Design review of a minibinder against (3R)-hydroxymyristoyl-[acyl-carrier-protein] dehydratase

The target was (3R)-hydroxymyristoyl-[acyl-carrier-protein] dehydratase from Gammaproteobacteria.

Target sequence: MMLPEETGRSLEHSSATFCLTLSPELFWFKGHFPQQALLPGVTQIHWAVHYATEAFALNRRFSGIDVVKFQRPLFPGESVVLTLSWDEEKGRLSFQYRCQDAIASSGRIDLCL

Starting binder sequence: SRRRFFLIIEIFELDGAPENSEPRFVVVLYLIGGNTLYARAAEGRKGNTLFGVSFLFPDEEMAEESEEEFRRFVRELTR

Co-folded model of the target and the binder:
């Protein structure tokens, strides 16, 4: 299992919200970390691009990250809200993961043609 | 000149009894936005701090050439 369970979505022109449940069966929890499973930061970036590509019908390639912060670990079984904002002119994807109404992580991803 | 890799650092504080571990190094392949990213990652625990560090490369050769530098960086970070 490579993707979270999606329990809801809201799509608009340049923004999208996804409600996700982090199944304990997710591959990304295996061995990260041995004594405390939590969702890797790279996996959070991976999913942000995955969902944004679908939501905004993108045909772009990953070219960088900017101002990425991981403020709270995300644990197996938790529900999170992923918020995405796309700036077509700059080719920039902004993401934020929230858990229990608090920011867990946020950042910007550059996607180029 | 532009960076040839991307650095991700995760640092979290935990409650409970402190514990130490040696850094555990892994090679990970990510498919992001139609690109393959070649990751060198390390994870571990020092006291009540969990850490995760990743170098992400668009090119497998660059990842391989940088492996010794990555390991040195992680060991210095966790000294």
């Amino acid at each position: 299992m490579m993707l979270p369970e999606e329990t809801g979505r809201s799509l608009e022109h340049s923004s999208a919200t996804f409600c996700l449940t982090l199944s304990p069966e997710l591959f990304w929890f295996k061995g990260h970390f041995p004594q405390q499973a939590l969702l890797p930061g790279v996996t959070q970036i991976h999913w942000a691009v995955h969902y944004a590509t679908e939501a905004f019908a993108l045909n772009r390639r990953f070219s960088g990250i900017d101002v990425v912060k991981f403020q709270r670990p995300l644990f197996p079984g938790e529900s999170v809200v992923l918020t995405l904002s796309w700036d077509e002119e700059k080719g920039r994807l902004s993401f934020q993961y929230r858990c229990q109404d608090a920011i867990a992580s946020s950042g910007r991803i550059d996607l180029c043609l | 000149s532009r960076r040839r890799f991307f650095l991700i650092i995760e640092i979290f504080e935990l409650d409970g009894a402190p514990e130490n571990s040696e850094p555990r190094f892994v090679v990970v392949l990510y498919l992001i936005g139609g690109n393959t990213l070649y990751a060198r990652a390390a994870e571990g625990r020092k006291g009540n701090t969990l850490f995760g560090v990743s170098f992400l490369f668009p090119d497998e050769e660059m990842a391989e050439e940088s492996e010794e530098e990555f390991r040195r960086f992680v060991r210095e970070l966790t000294r």

All structures here were computed, so every effect on binding is a prediction and not a measurement.

Round 1 made the change I9V in the binder's first strand, and predicted binding was unchanged. Valine kept the branched, nonpolar character of isoleucine with one carbon fewer. Neither version settled into a reliable placement on the target, and the starting design remained the parent sequence.

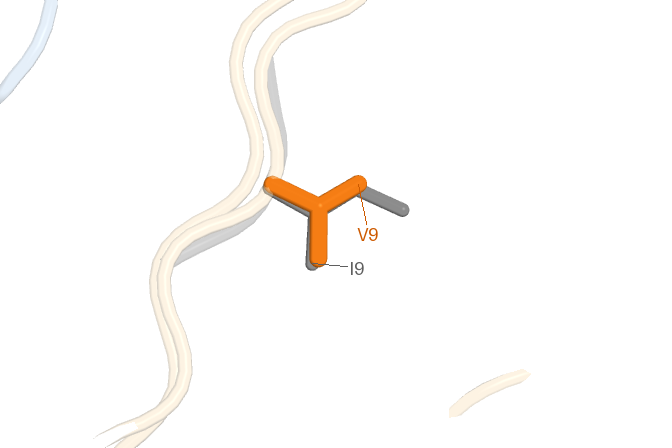
I9V, with the old side chain in gray and the new one in orange; target residues, blue in these close-ups, are too distant to be drawn here. Here and below, any dashes link polar atoms that lie close in one sampled model; a bond that most other predictions lack is treated as absent in the text.

Round 2 tried I32T in the second strand, which was predicted to be harmful. Threonine introduced a hydroxyl where the side chain had been all hydrocarbon. A loss of nonpolar surface may have mattered, but the docking was uncertain before and after, so no contact could be blamed. I32 stayed.

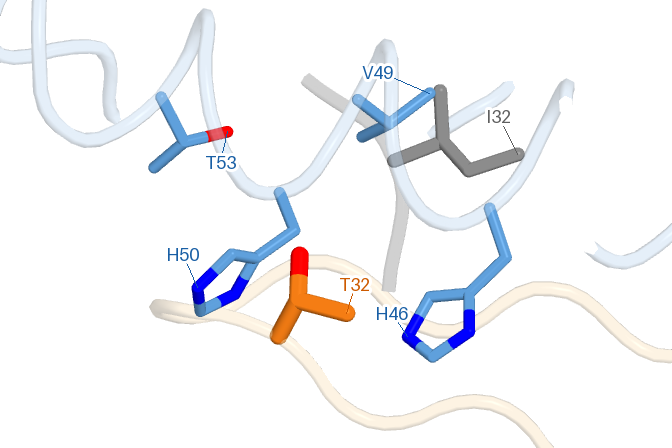
I32T with target H46, V49, H50 and T53, the old binder overlaid on the new pose.

With L37N in round 3, predicted affinity was lower. This third-strand position lay near target F62 in a tentative model, and a polar amide would be a poorer partner for an aromatic ring than leucine. That explanation was only a guess, given the unreliable placement. The parent sequence kept L37.

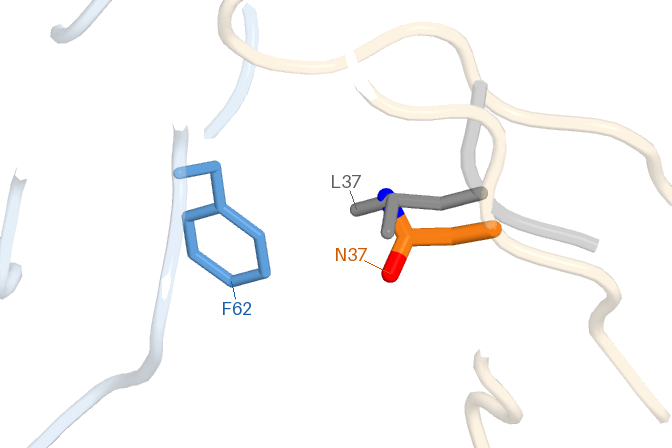
L37N beside target F62.

Round 4 combined G34E+F51V, and the modelled interface deteriorated. The pair put a charge on a flexible loop glycine and removed an aromatic ring from the fourth strand. With no dependable contacts to compare, their effects could not be separated, and both were dropped.

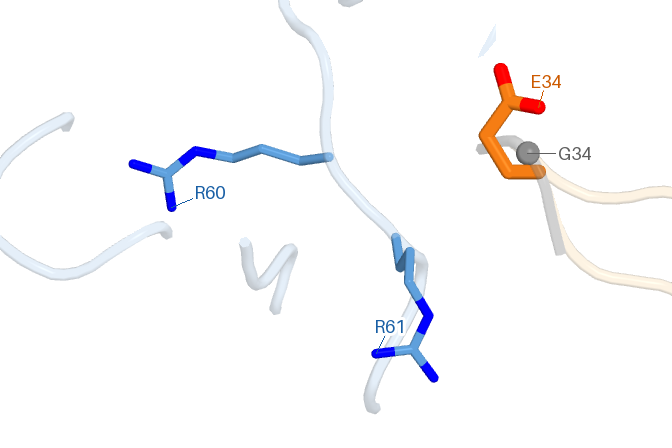
G34E with target R60 and R61.

In round 5, E19D gave weaker predicted binding. The loop residue kept its negative charge on a shorter side chain. The binder still had no settled position, leaving the result unexplained, and E19 was retained.

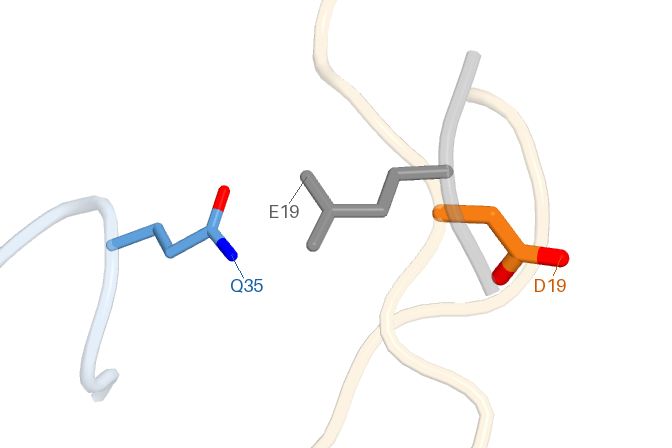
E19D beside target Q35.

G44F, in round 6, was predicted to be harmless. It added a large ring to the third strand, apparently away from the target, without making the docking any more certain. The change was not carried forward.

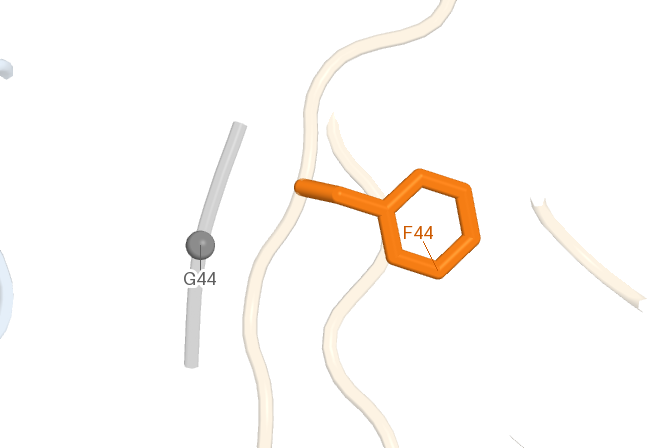
G44F, with no target residue near enough to be drawn.

Round 7 tested E10K, and predicted binding was reduced. The change reversed a charge on the first strand, tentatively near target residues L38 to V42. An acid may have suited that spot better than a base, although neither model was firm enough to show why. The parent sequence was left as it was.

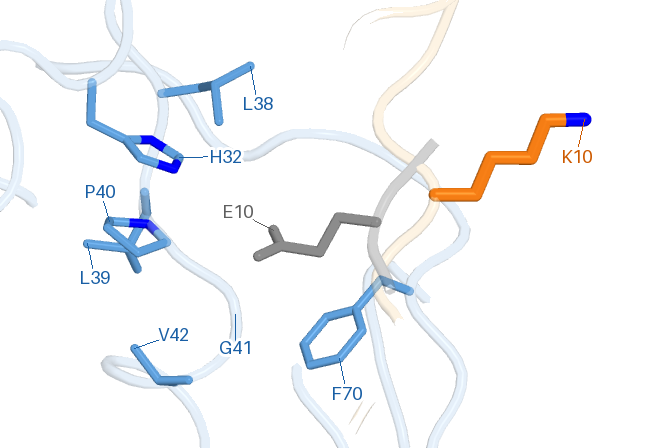
E10K among target H32, L38, L39, P40, G41, V42 and F70.

Round 8 introduced L56N, and predicted affinity was lower. A fourth-strand leucine became polar, possibly costing nonpolar packing within the binder or against nearby target V42. The uncertain placement could not distinguish these possibilities, and leucine was kept.

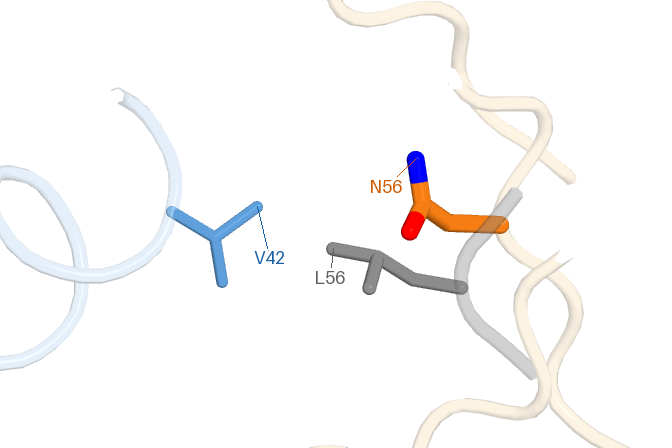
L56N beside target V42.

The round 9 pair, F12L+E19I, was predicted to be harmful. It took a ring from the first strand and made an acidic loop residue hydrophobic. Neither change was tried alone, and no reliable contacts accounted for the result. Both were discarded.

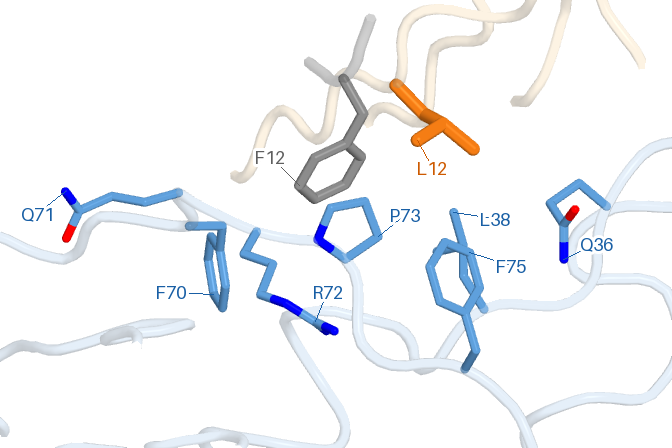
F12L with target Q36, L38, F70, Q71, R72, P73 and F75.

Round 10 made R2H and left predicted binding unchanged. Near the binder's N-terminus, a long positive side chain became a shorter, mostly neutral one. The docking remained unresolved, and the change was not adopted.

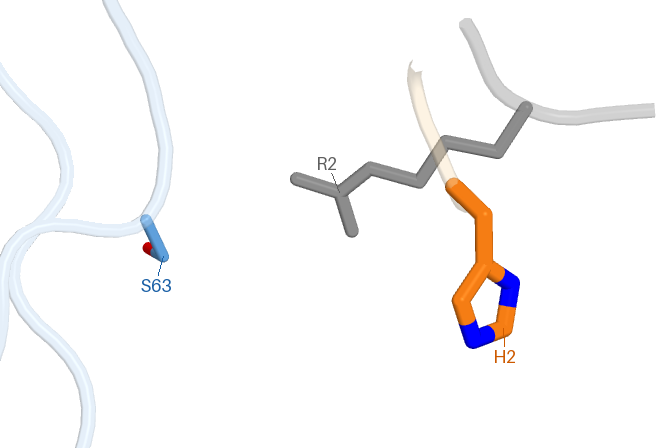
R2H beside target S63.

Under E10Y, in round 11, the modelled interface deteriorated. Tyrosine and lysine had now both fared worse than glutamate here. Each removed the negative charge and added length or bulk, so either charge or fit could have been responsible; the models were too uncertain to tell. The starting design was still the parent sequence.

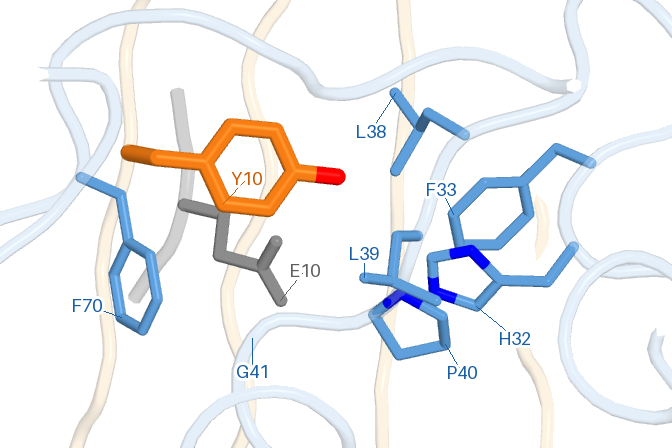
E10Y among target H32, F33, L38, L39, P40, G41 and F70.

Round 12 tried N35V, and predicted binding was much stronger. The binder had lacked a definite placement with asparagine at this third-strand position, whereas with valine it docked with the new side chain against target F62. Valine favors strand geometry and offers a nonpolar face to an aromatic ring, and either property could have helped. The N35V design became the parent sequence.

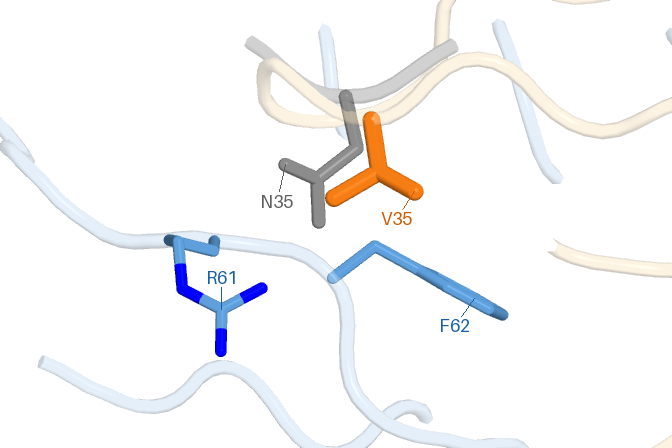
N35V with target R61 and F62.

Round 13 made F6L in the first strand, and predicted binding was reduced. Binder F6 had lain across target F62, G64 and I65. Leucine still reached F62 and I65 but lost G64, and binder I8 also lost its contact with target I65. A flat ring can cover the backbone exposed at a glycine, so leucine may have fitted this strand less well, though the comparison did not establish which loss, if either, mattered. F6 stayed.

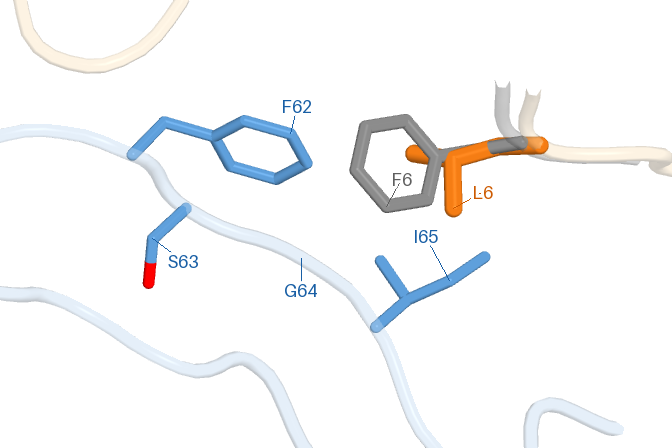
F6L with target F62, S63, G64 and I65.

With P58F in round 14, the modelled interface improved greatly. The loop proline had made no consistent contact with the target, while phenylalanine rested against target F62 and S63. The ring probably buried more of the patch already occupied by binder F6 and V35, and replacing proline may also have freed the loop to adjust. The change joined N35V in the parent sequence.

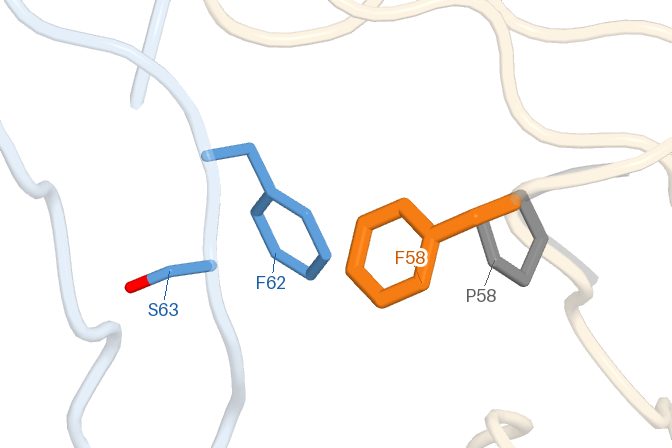
P58F with target F62 and S63.

Round 15 paired I8V+F12Y, and predicted affinity was higher. Binder I8 had touched target V42, I65 and F70; the shorter valine kept V42 and F70 but gave up I65. Y12 met the same target residues as F12 had, namely L38, F70, Q71, R72 and P73, while binder E10 gained packing against target G41. The first strand may have settled a little differently, but neither change could be credited alone. Both were carried forward.

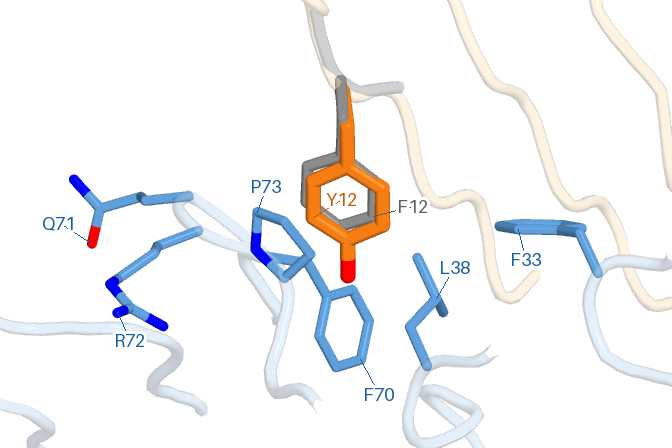
F12Y among target F33, L38, F70, Q71, R72 and P73.

Round 16 tested F6V+G34S, a combination predicted to be harmless. Valine kept target F62 and I65 and lost G64, as leucine had, and binder position 34 had no lasting target contact as either glycine or serine. Losing G64 was therefore not enough to explain round 13. Valine's preference for strands, the serine or the different parent sequence might have accounted for the contrast, which the contacts did not resolve. Neither change was kept.

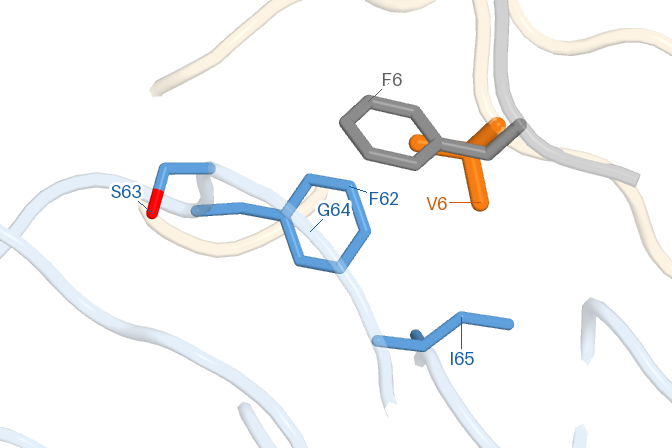
F6V with target F62, S63, G64 and I65.

The best design overall came from round 15 and carried I8V+F12Y+N35V+P58F. Its predicted binding was far stronger than that of the starting design, and its interface was modelled with confidence.

Final binder sequence: SRRRFFLVIEIYELDGAPENSEPRFVVVLYLIGGVTLYARAAEGRKGNTLFGVSFLFFDEEMAEESEEEFRRFVRELTR

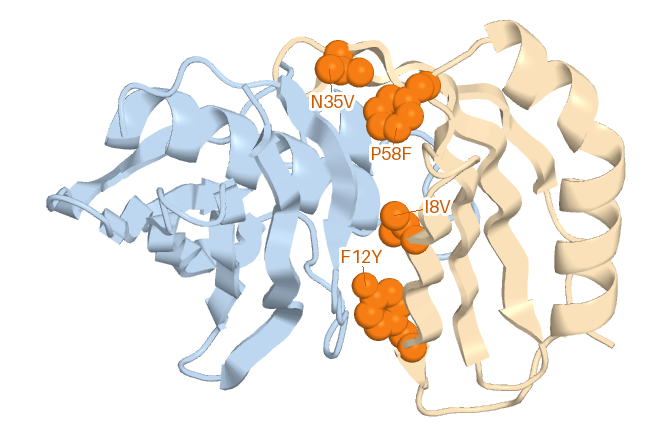
The whole final complex, with the target in pale blue, the binder in pale orange and the side chains that differ from the start as orange spheres.

The predictions favored, above all, nonpolar coverage of the target strand around F62. Binder F6, I32, V35, L37 and F58 all met that ring, and binder G33 formed a backbone hydrogen bond with the same residue. Both large predicted gains came here, from a small branched side chain at binder position 35 and an aromatic one at 58. Phenylalanine did better than leucine at position 6, although valine was tolerated alongside G34S.

The models also favored hydrophobic side chains on the target's helical residues, with binder V8, Y30 and L56 against V42, and binder I32 against H46 and V49. An aromatic residue at binder position 12 covered target L38 and the F70 to P73 loop, and binder L50 met target F33 and Q36. Hydrogen bonds complemented this packing: binder E10 and R24 reached the backbone of target G41 and G31 respectively, binder S21 and E43 paired with target Q35 and H32, and the backbone of binder L31 engaged target H46.

The predictions argued against polar replacements at binder positions 32, 37 and 56, and against lysine or tyrosine in place of E10. Those changes were tried only before the docking had settled, so the evidence was weaker, but it agreed with the final contacts. Overall, the models favored keeping that glutamate and surrounding target F62 and V42 with nonpolar side chains.